The target was an N-acetyltransferase from Rhodobacterales: MSPRFPEFSRDMRAGEEGAVDDLLTRAYGDASAARVIGDLRRSGLVAGEVVLPYRGTIVGYYALSRMQAPDDLLCVGPMAIDPDWQRAGHGRRLIGLLAEWARLTKQGVIAKGPQGFFLRAGFRSVADDIAIAGPERDLPELRFPAALGR

The starting binder was a nanobody of 125 residues: QVQLQESGGGTVQPGGSLKLSCSAAPESARRFVGMGWFRQAPGQEREFVAGIRFLGGSTYYADSVKGRFTISRDNAMNAVYLQMNSVKAEDTAVYYCAAERNAGSPEDPESYDYWGQGTQVTVSS

Structure prediction before any mutation:
């Protein structure tokens, strides 16, 4: 039996917002993450949104938003893998591509939250709940977008 | 101060080819999430030509240039290129490079935060 594989990750397309909201709601168990990304889009802070497609559906997602300070860093959030697709390495692979993109383009990307997943995906620890991908740098005091509640 | 530097403009015959380049200093380019090309002919509004998003690599084209122009980026460089093939007289314009800090509508000039000074492309018949 061939295991199923998602398609290559890509930019989210116009019109996919509803499918992303549904994925986030399934993964988080409520609408909180969907409201966060809605607020980020309305405030103009979204730097990019990436989906992991499978046969016309979306089974993975992350957003990047611009940090309030310093403004040359991006931060991850929200992100999700469809519950039916979890624990198969798809999240690590998806975020691993982000970490490699950050390295190749010299773009700093900050993740806040439990560290183990991000470290396995290629981020480096810089504080108890803060990891970074991209070039080595000194970090000033960080200010996240307000919609992320951080 | 962010500066975008266009190069590669010039005179080309109809049916010919030309390659435009646009670059920025690395410290400026770390603020970009995408870049694009716009053009303006005398007496016309500035119009979208092509755009590229860095994170997912998606490319976007105006209908008038699809199949003839290609936008590309070197992953290690903070530069984009516009390959112009099968050029026509109506492609004569000043071509402007632009960069965006955040993902907006790729064809909307108000989505772009930084602009180059422009490079002239002239298609002489």
């Amino acid at each position: 039996m061939s295991p199923r594989f998602p398609e290559f990750s890509r930019d989210m397309r116009a019109g996919e917002e509803g499918a992303v909201d549904d994925l986030l709601t399934r993964a988080y168990g409520d609408a909180s993450a969907a409201r966060v990304i809605g607020d980020l889009r309305r405030s103009g802070l979204v730097a990019g949104e990436v989906v992991l497609p499978y046969r016309g559906t979306i089974v993975g997602y992350y957003a990047l938003s611009r940090m309030q300070a310093p403004d040359d860093l991006l931060c991850v959030g929200p992100m999700a893998i469809d519950p039916d697709w979890q624990r198969a390495g798809h999240g690590r692979r998806l975020i691993g591509l982000l970490a490699e993109w950050a390295r190749l383009t010299k773009q700093g990307v900050i993740a806040k939250g439990p560290q183990g997943f991000f470290l396995r995906a290629g981020f480096r620890s810089v504080a108890d709940d803060i990891a970074i991908a991209g070039p080595e740098r000194d970090l000033p005091e960080l200010r996240f977008p307000a919609a992320l509640g951080r | 101060q962010v500066q975008l530097q266009e190069s590669g403009g010039g005179t080309v015959q109809p049916g010919g080819s030309l390659k435009l380049s646009c670059s920025a200093a690395p410290e400026s380019a770390r603020r970009f999430v995408g870049m694009g090309w716009f053009r303006q002919a005398p007496g016309q509004e500035r119009e979208f030509v092509a755009g590229i998003r860095f994170l997912g690599g998606s490319t976007y084209y105006a209908d008038s240039v699809k199949g003839r122009f290609t936008i590309s980026r070197d992953n290690a460089m903070n530069a984009v290129y516009l390959q112009m093939n099968s050029v026509k007289a109506e492609d004569t314009a000043v071509y402007y490079c632009a960069a965006e800090r955040n993902a907006g509508s790729p064809e909307d000039p108000e989505s772009y935060d930084y602009w180059g000074q422009g490079t002239q492309v002239t298609v002489s018949s």

Let's look at the site, numbering each chain sequentially rather than by an antibody scheme. The target offered a largely hydrophobic patch of Gly48, Val50, Tyr62, Leu64 and Trp101. The binder's CDR2 loop placed Leu55 there and hydrogen-bonded to target Asp11. CDR1 and CDR3 met a charged region around target Arg66, Asp71 and Asp72, and CDR3 also bonded to the backbone of target Gly44 and Val46.

Every structure and binding effect here was predicted by computation, and none was measured. Each step was made on, and compared with, the best design so far, which we'll call the reference.

## Step 1: Positions 54 and 57

F54M and G57K, both in CDR2, were together predicted to be deleterious. Met54 kept the backbone hydrogen bond to target Trp101, and Lys57, like the glycine, only grazed target Asp11. Binder Arg53 even gained packing against Asp11, so the contacts did not explain the loss.

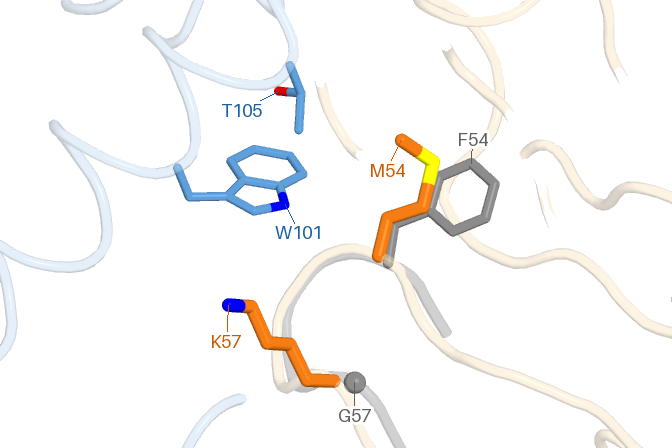
F54M and G57K are shown with target Trp101 and Thr105, with old side chains in gray, new ones in orange and target residues in blue. Dashes in these pictures mark polar contacts in a single prediction; the text counts only contacts that most of the models share.

## Step 2: Positions 54 and 58

F54Y with S58P gave a large predicted loss. In the reference, Phe54 had bonded to target Trp101 and Ser58 to target Asp11, but the variant could not be placed reliably. Proline has neither a hydroxyl nor a backbone NH, so it may have broken the bonds to Asp11, although the tyrosine could also have contributed.

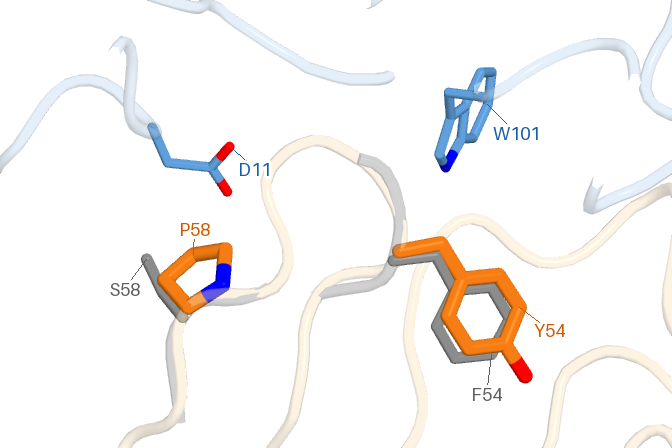
S58P and F54Y appear with target Asp11 and Trp101.

## Step 3: Positions 55 and 57

Predicted affinity fell sharply with L55N and G57S, and no dependable binding pose emerged. Gly57 had hardly touched the target, whereas Leu55 had covered the hydrophobic patch. A polar amide plausibly suited that surface poorly, but the two mutations were not separated.

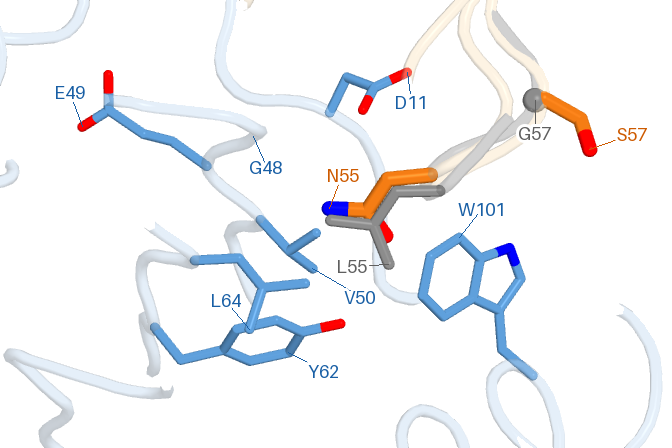
L55N and G57S are laid onto the earlier pose, near target Asp11, Val50, Tyr62, Leu64 and Trp101.

## Step 4: Positions 55 and 56

The CDR2 pair L55F and G56A brought a predicted loss, and the binder's placement became uncertain. A rigid ring may have fitted the patch less well than leucine, or alanine may have constrained the loop where Gly56 had made a backbone hydrogen bond to target Asp11.

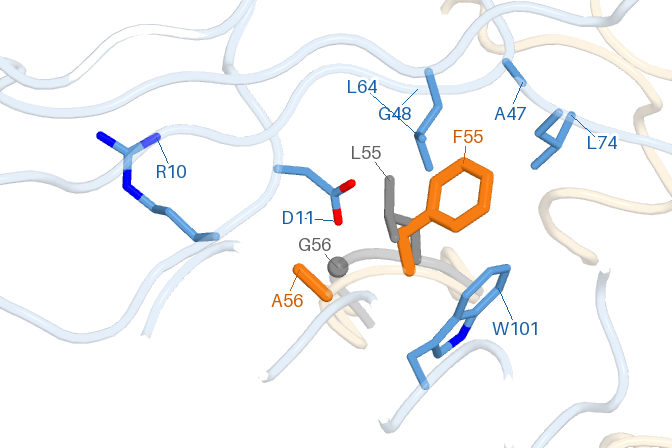
L55F and G56A are shown with target Arg10, Asp11, Leu64 and Trp101.

## Step 5: Positions 55 and 103

L55W in CDR2 and A103D in CDR3 were predicted to be strongly deleterious. With no trustworthy pose, we can only reason from the old contacts. Tryptophan may have been too bulky for the space Leu55 occupied, while aspartate introduced a charge where Ala103 had paired backbone to backbone with target Val46. The starting design remained the reference.

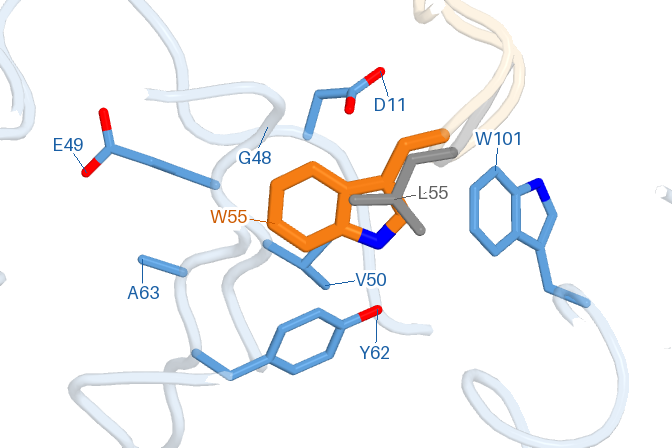
L55W is laid onto the earlier pose, beside target Gly48, Val50, Tyr62 and Trp101.

## Step 6: Positions 32 and 56

F32I in CDR1 and G56R in CDR2 produced a predicted gain. Position 32 stayed marginal, brushing target Arg66 instead of Gln107. Arg56 exchanged the glycine's backbone hydrogen bond for packing against target Arg10, Asp11 and Val50. Its long side chain may have covered surface that glycine left open, though neither mutation was tested alone. Both entered the reference.

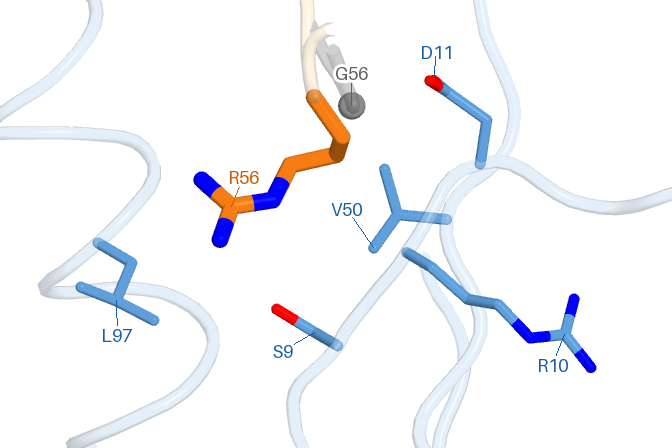
G56R is shown with target Ser9, Arg10, Asp11, Val50 and Leu97.

## Step 7: Positions 33 and 101

With V33W in CDR1 and R101Y in CDR3, predicted affinity fell steeply. The variant had no convincing pose. Val33 had rested against target Ala47, where tryptophan may not have fitted. Arg101 had formed a salt bridge with target Asp71, which an uncharged tyrosine could not replace.

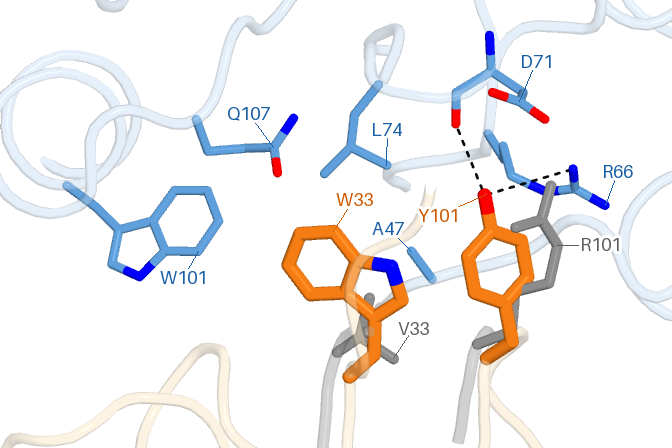
V33W and R101Y appear with target Ala47, Arg66 and Asp71.

## Step 8: Positions 31 and 102

R31Y in CDR1 and N102T in CDR3 were predicted to be beneficial. Tyr31 gave up a salt bridge to target Asp71 but kept the backbone hydrogen bond to Arg66 and the packing against Asp72. Thr102 lost a hydrogen bond to target Arg66, yet still bonded to the Gly44 backbone and lay against Leu45 and Val46.

Notice that the neighbors responded too. Binder Ala103 now touched target Ala47, and binder Arg30 met target Asp72, although it also approached the positive Arg137. Better overall packing may have outweighed the lost polar contacts. The pair was carried forward.

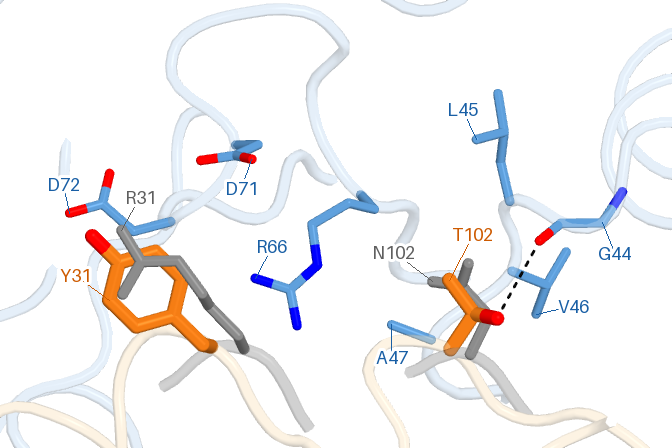
N102T and R31Y are shown with target Gly44, Leu45, Val46, Arg66, Asp71 and Asp72.

## Step 9: Positions 29 and 55

A29S in CDR1 and L55V in CDR2 led to a large predicted loss, leaving the binding geometry unresolved. Ala29 had only skimmed target Thr105 and Gln107. Valine, shorter than leucine, may have failed to reach across the hydrophobic patch, but a contribution from the serine could not be excluded.

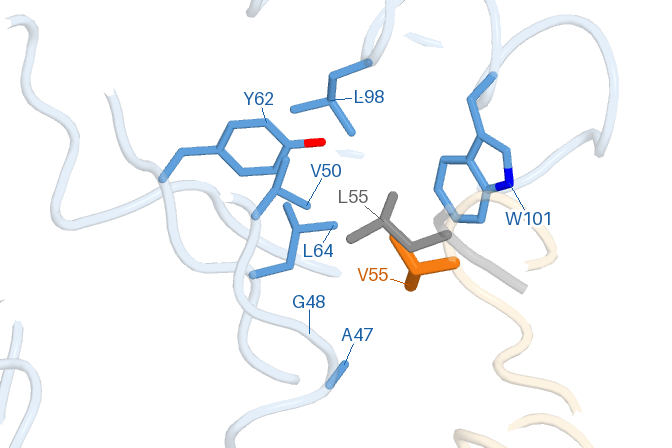
L55V is shown with target Gly48, Val50, Leu64 and Trp101.

## Step 10: Position 106

P106V, alone in CDR3, was predicted to be deleterious. Neither residue made lasting contact with the target, yet binder Tyr31 lost its backbone hydrogen bond to target Arg66. Proline's rigidity may therefore have supported the binding loops indirectly.

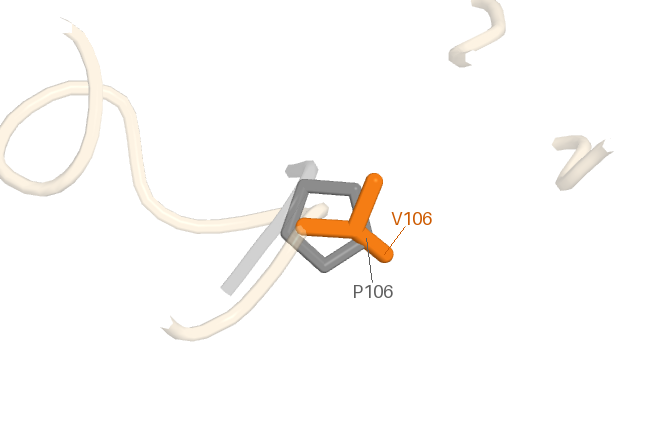
P106V is shown with no target residue near enough to draw.

## Step 11: Positions 29 and 101

Predicted affinity fell substantially with A29R and R101Y. Arg29 gained a salt bridge to target Asp72, but binder Arg30 lost its contacts with Asp72 and Arg66. Tyr101 kept the backbone hydrogen bond to target Arg66 while losing the salt bridge and hydrogen bond to Asp71. A new backbone bond between binder Arg56 and target Asp11 did not compensate. Both variants containing R101Y fared badly, suggesting that the Asp71 bridge mattered, though each carried a second mutation.

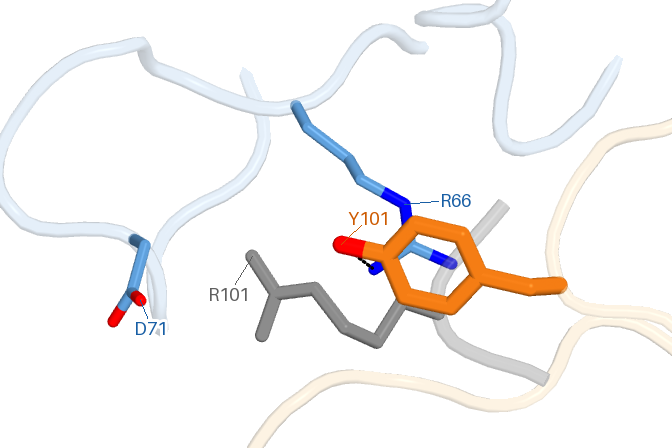
R101Y appears with target Arg66 and Asp71.

## Step 12: Positions 55 and 56

L55H with R56Y was predicted to be roughly neutral. His55 hydrogen-bonded to target Tyr62 and stayed against Trp101, but gave up Gly48, Val50 and Leu64. Tyr56 retained the arginine's packing partners and added packing and a hydrogen bond with target Ser9. Meanwhile, binder Phe54 and Ser58 lost their backbone hydrogen bonds to the target. These changes apparently balanced out, and the reference kept Leu55 and Arg56.

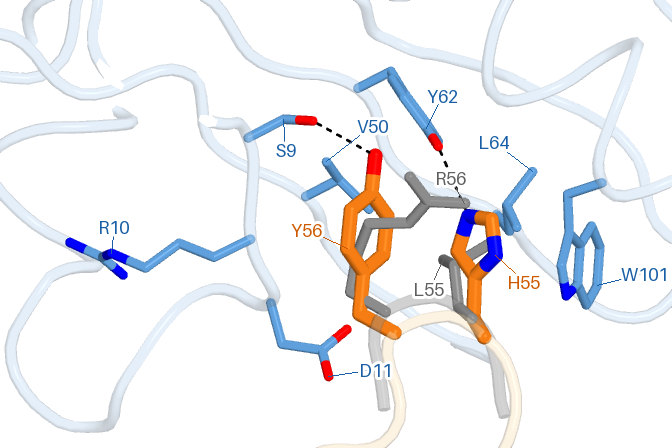
R56Y and L55H are shown with target Ser9, Arg10, Asp11, Val50, Tyr62 and Trp101.

## Step 13: Position 29

With A29I alone, predicted affinity rose. Where alanine had made only glancing contact, Ile29 formed a backbone hydrogen bond with target Gln107, and binder Ile32 gained one too. An isoleucine side chain cannot hydrogen-bond, so it probably helped by settling CDR1 into a more favorable position. This variant became the reference.

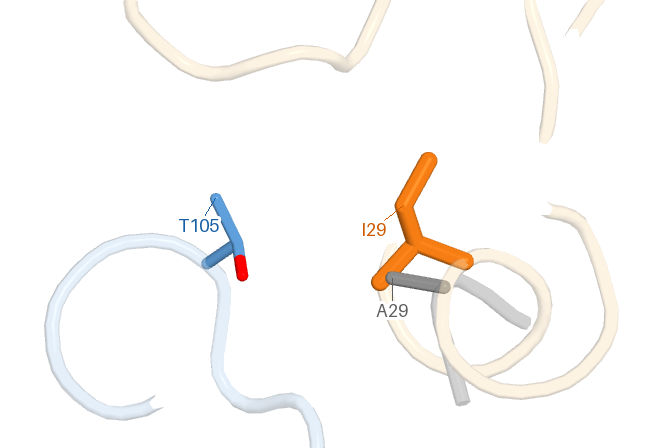
A29I is shown beside target Thr105.

## Step 14: Position 55

L55F on its own gave a large predicted loss. Leucine had nestled against target Gly48, Val50, Leu64 and Trp101, whereas phenylalanine yielded no reliable complex. Here we can assign the effect to one mutation, and since both residues are hydrophobic, size or shape was the likely cause.

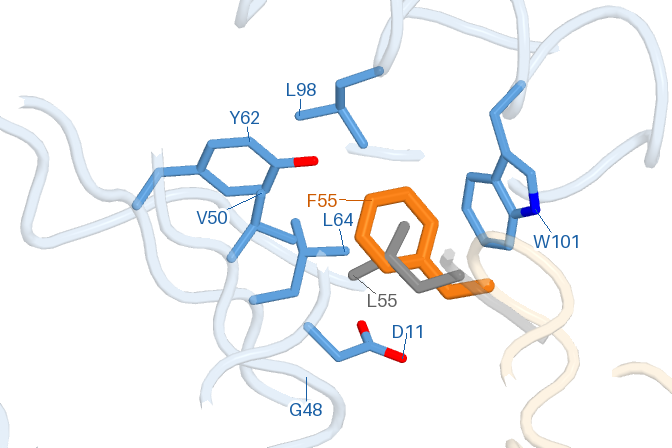
L55F appears with target Gly48, Val50, Tyr62, Leu64 and Trp101.

## Step 15: Positions 31 and 102

Y31R and T102N, which restored the original residues, were predicted to be deleterious. Arg31 recovered its salt bridge to target Asp71, and Asn102 its hydrogen bond to target Arg66. However, binder Ile29 lost its bond to target Gln107, and binder Arg30 its salt bridge to target Asp72. As in step 8, the pair seemed to act partly through its neighbors.

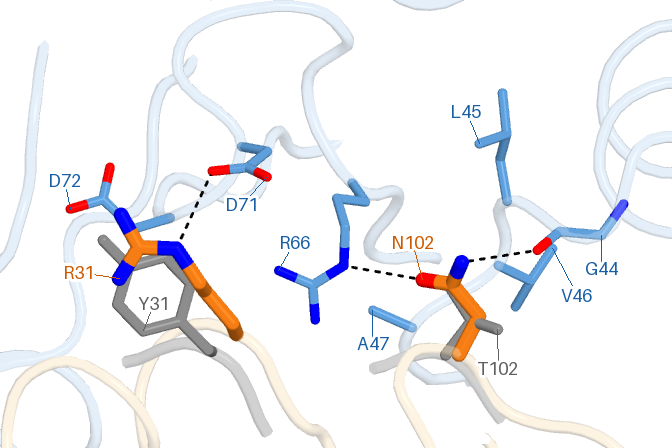
T102N and Y31R are shown with target Gly44, Leu45, Arg66, Asp71 and Asp72.

## What the predictions favored

The best design came from step 13 and carried A29I, R31Y, F32I, G56R and N102T: QVQLQESGGGTVQPGGSLKLSCSAAPESIRYIVGMGWFRQAPGQEREFVAGIRFLRGSTYYADSVKGRFTISRDNAMNAVYLQMNSVKAEDTAVYYCAAERTAGSPEDPESYDYWGQGTQVTVSS

It showed a large predicted gain over the start, with a confidently modelled interface.

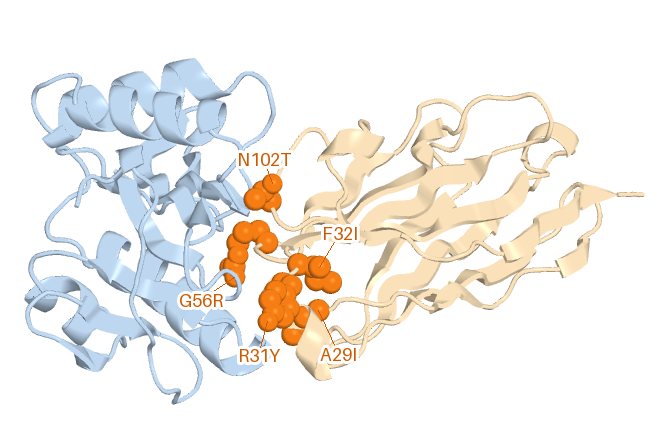
The final complex is shown with the target in pale blue, the binder in pale orange and the mutated side chains as orange spheres.

So what did this target want from a binder? In CDR2, the predictions favored leucine at position 55, a medium-sized aliphatic side chain against target Val50, Leu64 and Trp101. Beside it sat a large residue at 56, reaching target Arg10 and Val50, and a small hydrogen-bonding serine at 58 for target Asp11.

In CDR1 and CDR3, they favored isoleucine at 29, a positive arginine at 101 facing target Asp71, and Tyr31 paired with Thr102. Backbone hydrogen bonds involving target Gly44, Val46, Arg66 and Gln107 ran through this part of the interface, and adding a salt bridge did not pay when neighboring contacts were lost.

The predictions argued most directly against phenylalanine at binder position 55 and valine in place of Pro106. With less certainty, because the mutations came in pairs, they also disfavored asparagine, valine or tryptophan at 55, proline at 58, tryptophan at 33, tyrosine at 101 and aspartate at 103.